# Mutations in an antibody Fv against a DUF3622 protein

The starting design was an antibody Fv modelled against a DUF3622 domain-containing protein from Pseudomonadota. All structures and binding outcomes here were computed rather than measured.

Target sequence: MSKTKKFSTQVLEDNGSWKAEIHRKVTAKTTTVSKAQDGFSTEQEAQDWAEAELQLFMKQLNERNKQRNQQRA

Starting design: VH: QVQLVQSGAEVKKPGASVKVSCKASGYTFTDSYMHWVRQAPGQGLEWMGYILPKSGFASYHQNFKDRVTMTRDTSISTAYMELSRLRSDDTAVYYCARKPYSSFAGSTLDIWGQGTTVTVSS VL: DIVMSQSPSSLSASVGDRVTITCKSSQSLFLSDLDLNALAWYQQKPGKSPKLLIYWADKLESGVPDRFSGSGSGTDFTLTISSLQPEDFATYYCQQFSDLPTFGQGTKLEIK

Predicted structure:
């Protein structure tokens, strides 16, 4: 099975505030942080931000893929 | 039709506050970020911060962090920027601009409000 | 903050000229996750709000004439107007969006 989530979100508590991260899976064992935001007052704020950023990121990937397909044709 | 309509020009004295509104129409208000950018007379563009209307979370540039508050009212699709303790060098045109995340409308600030002139003078 | 430097600060040109404006960033704007450069170009006419021209360094915003083009990667970017029209006299700004947005200082394009 080769189907693996390439991008995911993580929300972390950090000294009384919250942080959100967008993670990219680089290999089966390693991930990197592609984008982060701190300073959220609540977990829900961080989750909403992470969802918004992931949606944006996926739309950006779709635009890249469309441009590559048009160039092949 | 996507549109951002801002409140009218303001004249303020030093030490006062100003609150600029930005009403969105033609799209789902909670499906984008709202950014605020200002421009002093004859000068370039200066980014101030953004709000995520879905949650109300706002993030500010360090230069404004202690004087700016960004809010929204989702029931009327309106964002607000309030700048306090005004000085003469806060005289500028203040813009709202959206950054969509749920549609493929580009990657940055695609639609701008018409601008709100704020003049701070004694 | 990522510093954006434009060159020139102003220039004069005639209708029909080919014009280039450069933008340099203090850090690479290349996003390896996307294979894209997080750079936009805006046009601003006196008394008007900025208008998005180019996003992702080289992608033309809808409704923008194809005489406008963007190029470059990493830290060095160029906006080109292939045949200048009367309505193109304006101030042009580059803007990075790989981190907290920052703008170049602007390039004023005047009629000669």
């Amino acid at each position: 099975m080769s189907k693996t989530k390439k991008f995911s979100t993580q929300v972390l508590e950090d000294n009384g505030s919250w942080k959100a991260e967008i993670h990219r899976k680089v290999t089966a064992k390693t991930t990197t942080v592609s984008k982060a935001q701190d300073g959220f007052s609540t977990e829900q704020e961080a989750q909403d931000w992470a969802e918004a950023e992931l949606q944006l990121f996926m739309k950006q990937l779709n635009e890249r893929n469309k441009q590559r397909n048009q160039q092949r044709a | 039709q996507v549109q951002l309509v801002q409140s009218g020009a303001e004249v303020k004295k030093p030490g006062a506050s100003v609150k600029v509104s930005c009403k969105a129409s033609g799209y789902t208000f909670t499906d984008s970020y709202m950014h605020w950018v200002r421009q002093a007379p004859g000068q370039g563009l200066e980014w101030m911060g953004y709000i995520l209307p879905k949650s109300g979370f706002a993030s500010y540039h360090q230069n404004f962090k202690d004087r700016v508050t960004m809010t929204r009212d989702t029931s009327i699709s309106t964002a607000y920027m309030e700048l306090s303790r005004l000085r003469s060098d806060d005289t500028a045109v203040y813009y709202c601009a959206r950054k969509p995340y749920s549609s493929f409308a580009g990657s940055t600030l695609d639609i701008w409000g018409q601008g709100t002139t704020v003049t701070v003078s004694s | 903050d990522i510093v954006m430097s434009q060159s020139p600060s102003s220039l004069s040109a005639s209708v029909g000229d080919r014009v280039t404006i450069t933008c340099k960033s203090s850090q690479s704007l290349f996003l390896s996750d996307l294979d894209l450069n997080a750079l936009a170009w805006y046009q601003q006419k006196p008394g008007k709000s900025p208008k998005l021209l180019i996003y992702w360094a080289d992608k033309l915003e809808s409704g923008v004439p194809d005489r406008f083009s963007g190029s470059g990667s990493g830290t060095d970017f160029t906006l080109t107007i292939s045949s200048l029209q009367p309505e193109d006299f304006a101030t042009y700004y580059c803007q990075q969006f790989s981190d907290l947005p920052t703008f170049g200082q602007g390039t004023k394009l005047e009629i000669k």

Numbering is sequential along each chain, and binder residues are marked VH or VL.

The Fv lay along a mostly helical surface. CDR-H2 covered target E45, D48, W49 and A52, with VH K54 salt-bridged to target E51 and VH F57 against the target's strand residues Q37 and F40. VH Y33 and Y101 also met target A52, while CDR-H3 extended to target E63. CDR-L1 rested on target F57 and L61 and paired with target R24 and R68, and CDR-L2 touched target Q60 and E63. Each mutant was compared with the template, meaning the best design up to that point.

## 1. VH L52I

VH L52I was flagged as probably far looser than the template in the prediction. The CDR-H2 leucine had nestled against target D48, W49 and A52, whereas the mutant could not be placed reliably. Isoleucine is equally large and nonpolar, so its branching near the backbone may have spoiled the fit.

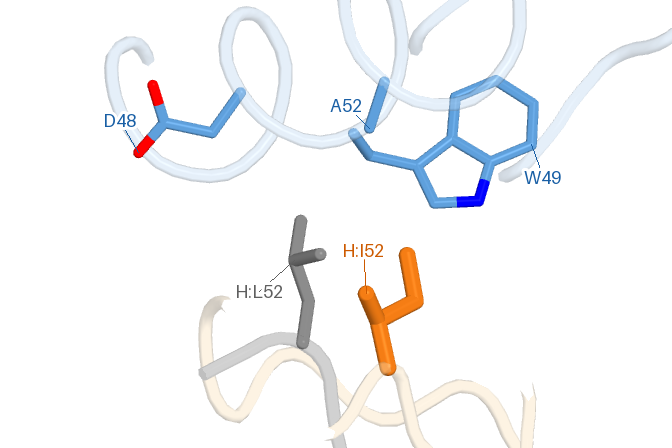
VH L52I, with the old side chain in gray, the new one in orange and target D48, W49 and A52 in blue. Dashes in these pictures mark polar contacts in a single prediction; a bond that most other predictions lack is treated as absent in the text.

## 2. VL W56G

VL W56G was predicted to strongly disfavor complex formation. The CDR-L2 tryptophan had lain against target Q60, and no dependable pose emerged without it. Glycine removed a broad aromatic surface and may also have made the loop more flexible.

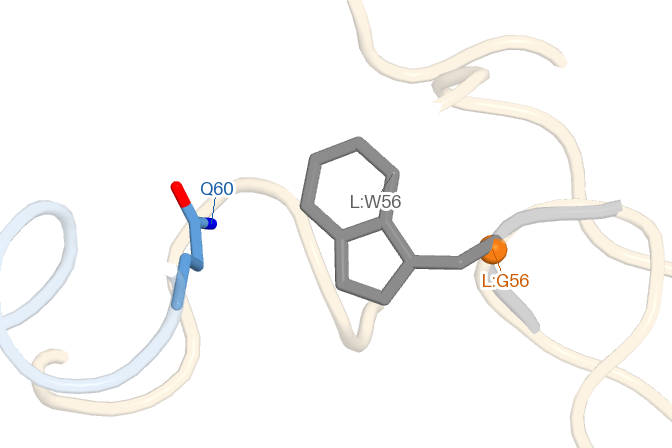
VL W56G laid onto the template's pose, beside target Q60.

## 3. VL D33P

With VL D33P, the expected result was a loss of binding. The CDR-L1 aspartate had touched target F7 and F57, formed a salt bridge with target R24 and hydrogen-bonded to target S34. The mutant's placement was uncertain. Proline can supply neither polar interaction and restricts the backbone, and either effect could explain the loss.

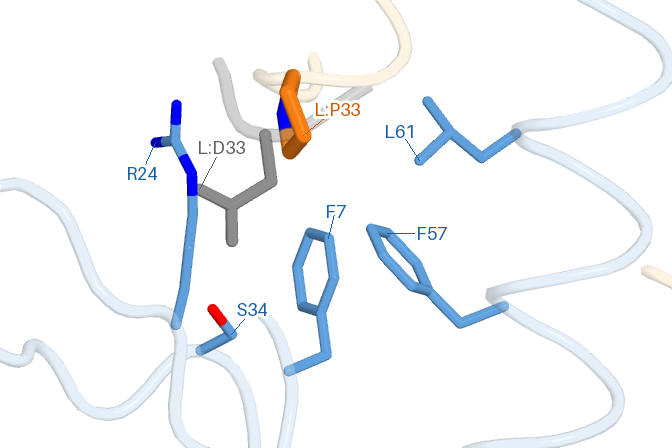
VL D33P with target F7, R24, S34, F57 and L61.

## 4. VL F30Y

VL F30Y was flagged as probably indistinguishable from the template in computed binding. Neither ring made lasting target contact from this CDR-L1 position, which may be why the added hydroxyl mattered little. Elsewhere, VH S107 gained a hydrogen bond to target Q60 and VL K59 lost contact with target E63. The mutation was not kept.

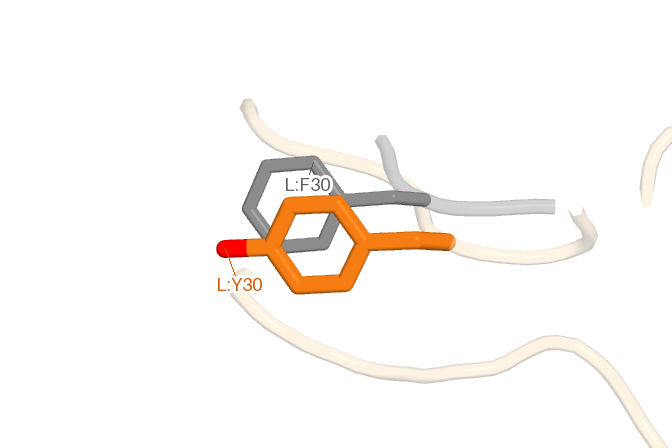
VL F30Y, with no target residue close enough to draw.

## 5. VH F104I

VH F104I likely left complex formation unaffected, as modelled. The CDR-H3 phenylalanine had leaned on target N62 and E63, while isoleucine only grazed target K59. VL L36 picked up contact with target R64. The ring appeared dispensable, but the template stayed as it was.

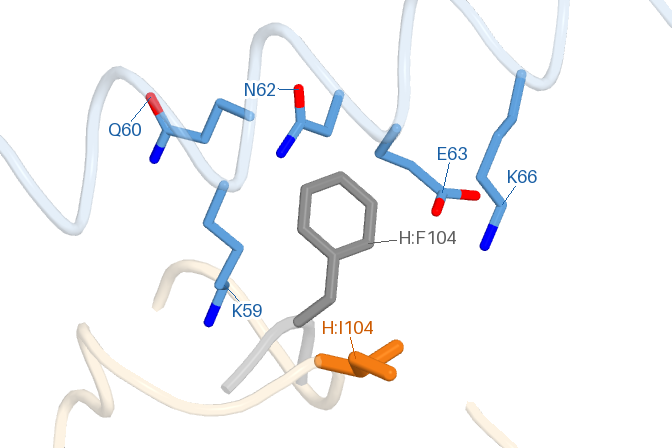
VH F104I with target K59, Q60, N62, E63 and K66.

## 6. VH Y33S and VH Y101R

When the binder took on VH Y33S and Y101R, the predicted result was a large loss of binding. VH Y33 in CDR-H1 had touched target A52 and hydrogen-bonded to target E53, while VH Y101 in CDR-H3 had covered target A52, Q55 and L56. The mutant had no trustworthy pose. Serine may have been too short, or arginine too polar for that patch; the pair did not separate these possibilities.

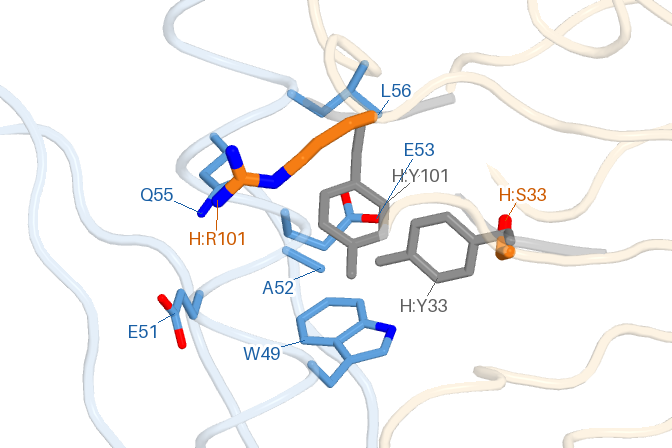
VH Y33S and Y101R laid onto the template's pose, near target A52, E53, Q55 and L56.

## 7. VH S102N

VH S102N was flagged by the prediction as probably tighter than the template. Serine and asparagine alike only brushed target Q55 and K59 from CDR-H3. VH S107 gained a hydrogen bond to target Q60, and VL K59 left target E63. The same shifts had accompanied the neutral VL F30Y, so the contacts did not explain the gain. This mutant became the template.

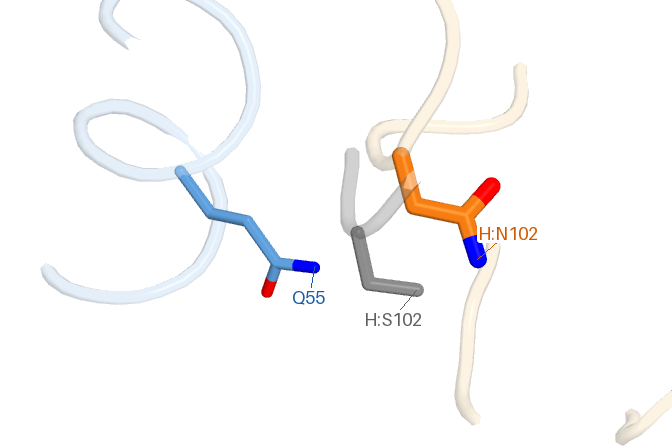
VH S102N beside target Q55.

## 8. VH S103Q and VH G106M

VH S103Q with G106M was computed to strongly disfavor complex formation. Both original CDR-H3 residues had skimmed target L56 and Q60, the serine also reaching target K59. No reliable arrangement was found for the mutant. Larger side chains may have crowded the helix, or the loop may have needed glycine's flexibility, but neither mutation was tested alone.

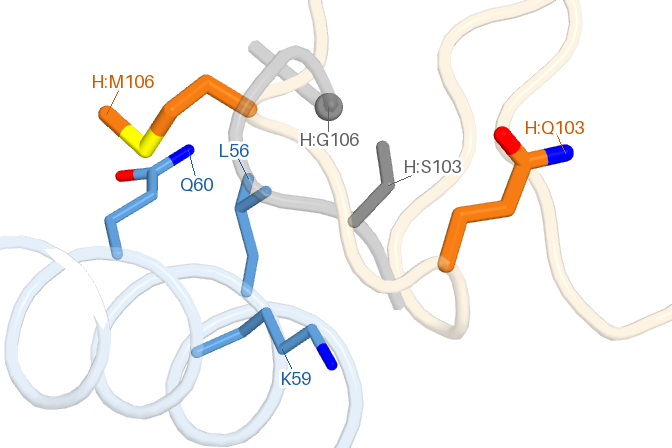
VH S103Q and G106M laid onto the template's pose, with target L56, K59 and Q60.

## 9. VH Y101N and VH S107T

With VH Y101N and S107T, the expected result was a large loss of binding. The tyrosine had rested on target A52, Q55 and L56, with a backbone-to-backbone hydrogen bond to the last, and the serine had hydrogen-bonded to target Q60. The mutant's pose was unresolved. Reduced nonpolar cover at VH 101 was a plausible cause, although threonine's extra methyl could also have disturbed CDR-H3.

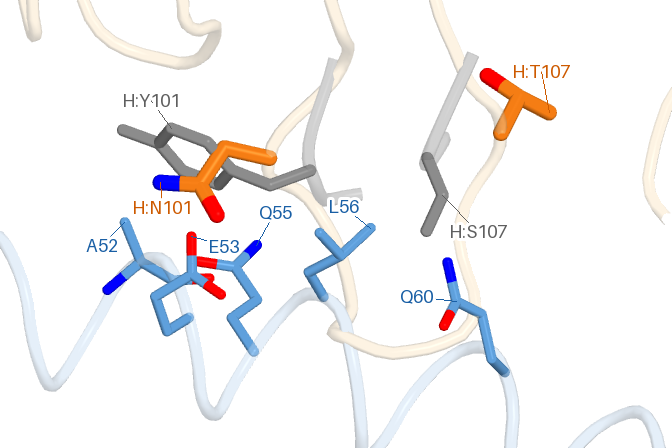
VH Y101N and S107T laid onto the template's pose, near target A52, Q55, L56 and Q60.

## 10. VH Y50S and VH L52R

VH Y50S with L52R was flagged as probably far looser than the template in modelled binding. In CDR-H2, the tyrosine had hydrogen-bonded to target W49, and the leucine had fitted against target D48, W49 and A52. The mutant could not be positioned with confidence. Either shortening the tyrosine or putting a long, charged side chain in place of leucine could have disrupted the fit around target W49.

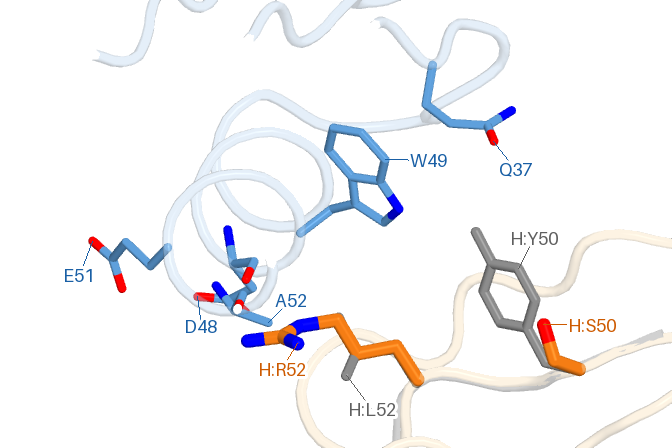
VH Y50S and L52R laid onto the template's pose, near target D48, W49 and A52.

## 11. VH S55A

VH S55A was predicted to strongly disfavor complex formation. The CDR-H2 serine had sat against target E45 and D48, and alanine yielded no convincing pose. Only a hydroxyl was removed, suggesting that these acidic residues preferred a polar neighbor, although no hydrogen bond had been evident.

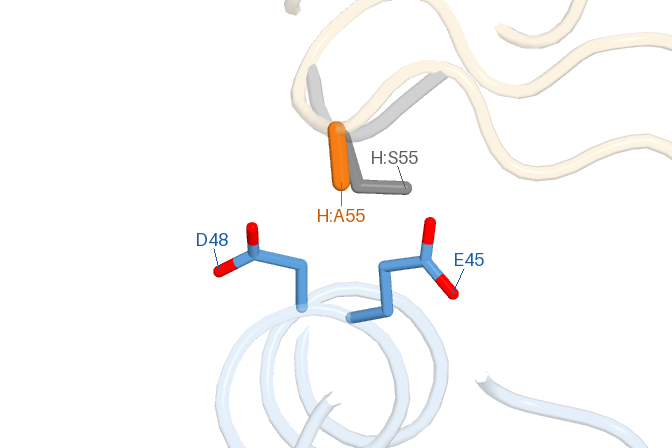
VH S55A laid onto the template's pose, with target E45 and D48.

## 12. VH Y33A

When the binder took on VH Y33A, the computed result was a large loss of binding. The tyrosine had contacted target A52 and hydrogen-bonded to target E53, while the mutant had no clear placement. Alanine lacks both ring and hydroxyl, and this single mutation indicated that losing them was costly even with VH Y101 intact.

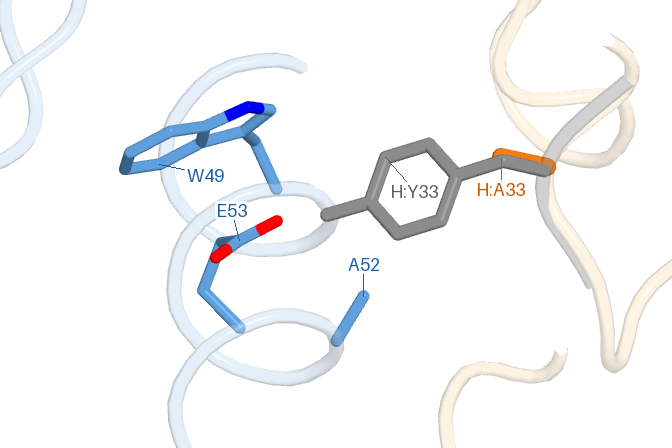
VH Y33A laid onto the template's pose, with target W49, A52 and E53.

## 13. VL L31D

VL L31D was flagged as probably tighter than the template in the prediction. Neither residue held a persistent target contact from CDR-L1. Target Q60 gained hydrogen bonds with VL W56 and the VH S103 backbone, and lost the one with VH S107. The effect therefore seemed indirect: aspartate may have altered the loop's shape or added favorable charge to a loop already facing target arginines. The mutation joined VH S102N in the template.

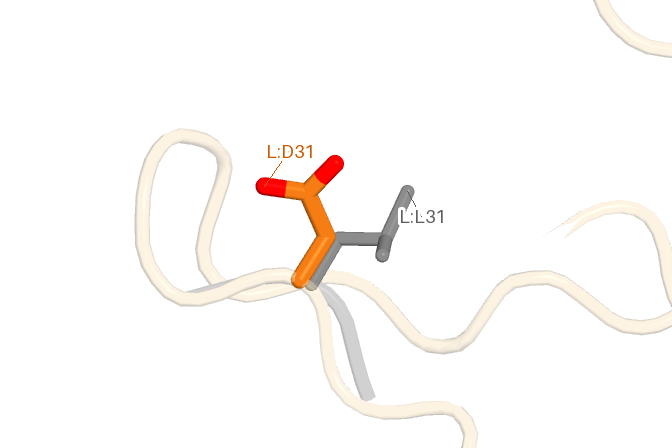
VL L31D, with no target residue close enough to draw.

## 14. VH Y33N

VH Y33N was predicted to strongly disfavor complex formation. Asparagine kept neither the contact with target A52 nor the hydrogen bond to target E53. VH L52 also came away from target A52, and VH K54 lost target D48 and its salt bridge to target E51. New hydrogen bonds from VH S107 to target Q60 and from the CDR-L1 backbone to target R64 and R68 apparently did not compensate. Like serine and alanine, asparagine probably lacked the tyrosine's reach.

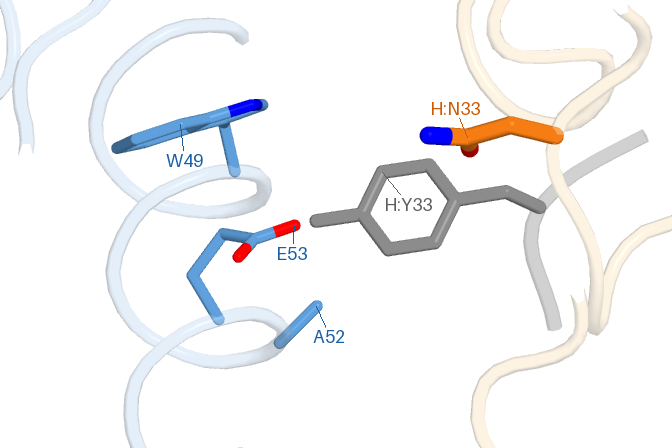
VH Y33N with target W49, A52 and E53.

## 15. VH S107G

With VH S107G, the expected result was essentially no change in binding. Serine had lightly touched target L56 and Q60, and glycine still grazed target L56. A like-charge approach between VH K99 and target K35 disappeared, as did the hydrogen bond from VL D33 to target S34. These changes may have cancelled out, and the template was retained.

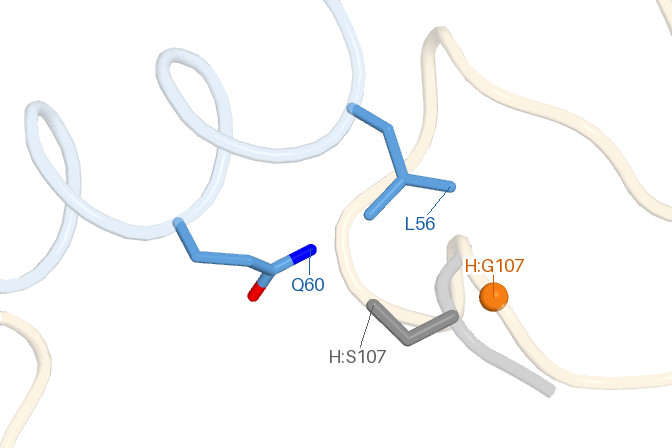
VH S107G with target L56 and Q60.

## 16. VH Y101I and VH S107G

VH Y101I with S107G was flagged as probably tighter than the template in computed binding. In this template the tyrosine had covered target A52 and Q55, and isoleucine added target L56. The glycine and the losses elsewhere matched the previous mutant, while VL K59 gained a hydrogen bond to target Q67.

Because VH S107G alone had been neutral, the gain pointed to isoleucine, at least alongside that glycine. A compact aliphatic side chain plausibly suited the target's alanine and leucine. Both mutations were carried forward.

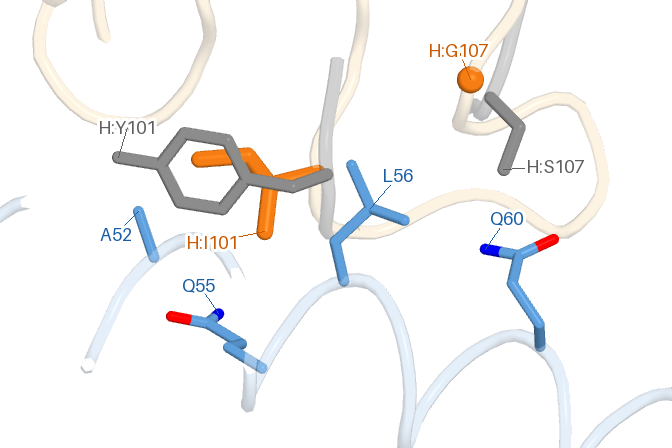
VH Y101I and S107G with target A52, Q55, L56 and Q60.

## 17. VH F104S and VL F97Y

VH F104S with VL F97Y likely left complex formation unaffected, as modelled. VH F104 had by now lain across target Q60, E63, R64 and Q67, and serine replaced that packing with a hydrogen bond to target E63. VL 97 in CDR-L3 made no sustained target contact in either form.

VH L52 regained target D48, and a backbone hydrogen bond to target R64 moved from VL L34 to VL D33. VL L36 left target R64, and VL K59 lost its hydrogen bond to target Q67. The exchanges seemed to balance, and neither mutation was kept.

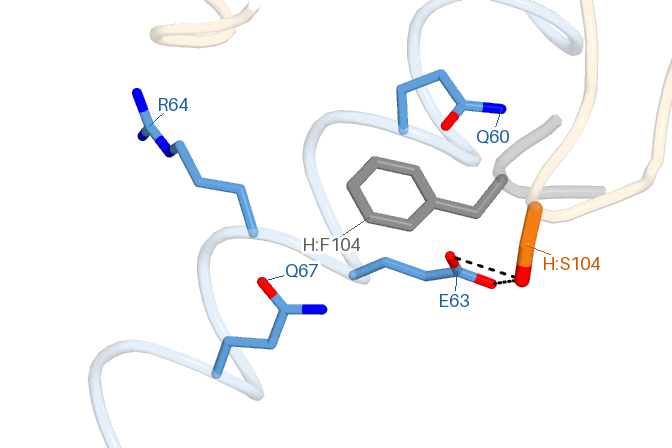
VH F104S with target Q60, E63, R64 and Q67.

## The final design

Mutant 16 was the best design overall, carrying VH Y101I, VH S102N, VH S107G and VL L31D. It was predicted to bind far better than the starting design, and its interface was modelled with confidence.

Final sequence: VH: QVQLVQSGAEVKKPGASVKVSCKASGYTFTDSYMHWVRQAPGQGLEWMGYILPKSGFASYHQNFKDRVTMTRDTSISTAYMELSRLRSDDTAVYYCARKPINSFAGGTLDIWGQGTTVTVSS VL: DIVMSQSPSSLSASVGDRVTITCKSSQSLFDSDLDLNALAWYQQKPGKSPKLLIYWADKLESGVPDRFSGSGSGTDFTLTISSLQPEDFATYYCQQFSDLPTFGQGTKLEIK

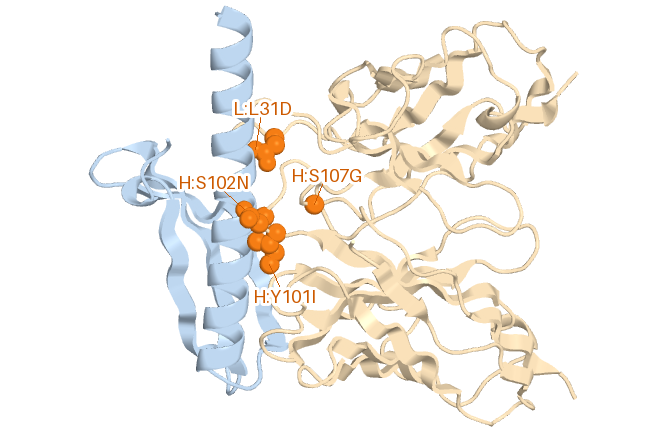
The final complex, with the target in pale blue, the binder in pale orange and side chains that differ from the start as orange spheres.

## What the target wanted from a binder

Around target W49, A52 and E53, the predictions favored tyrosine at VH 33 for reach and hydrogen bonding, and leucine at VH 52 for shape. Beside the target's acidic E45 and D48 they favored serine at VH 55. VH Y50, K54 and F57 supplied further contacts but were not tested individually. Over target A52, Q55 and L56, nonpolar VH I101 fared best, accompanied by VH N102 and G107.

In VL, the predictions favored the broad ring of W56 against target Q60, and an acidic CDR-L1. There VL D33 paired with target R24, VL D35 paired with target R64 and R68, and VL D31 helped without steady contact. Nonpolar VL L34 covered target F57 and L61. VH 104 tolerated both isoleucine and serine, so extensive contact did not always mark an essential residue.

The predictions argued against shortening VH Y33, changing the branching of VH L52, removing the VH S55 hydroxyl, stripping the VL W56 ring or placing proline at VL 33. Arginine or asparagine at VH 101 and added bulk at VH 103 and 106 also looked unfavorable, though only double mutants supported that.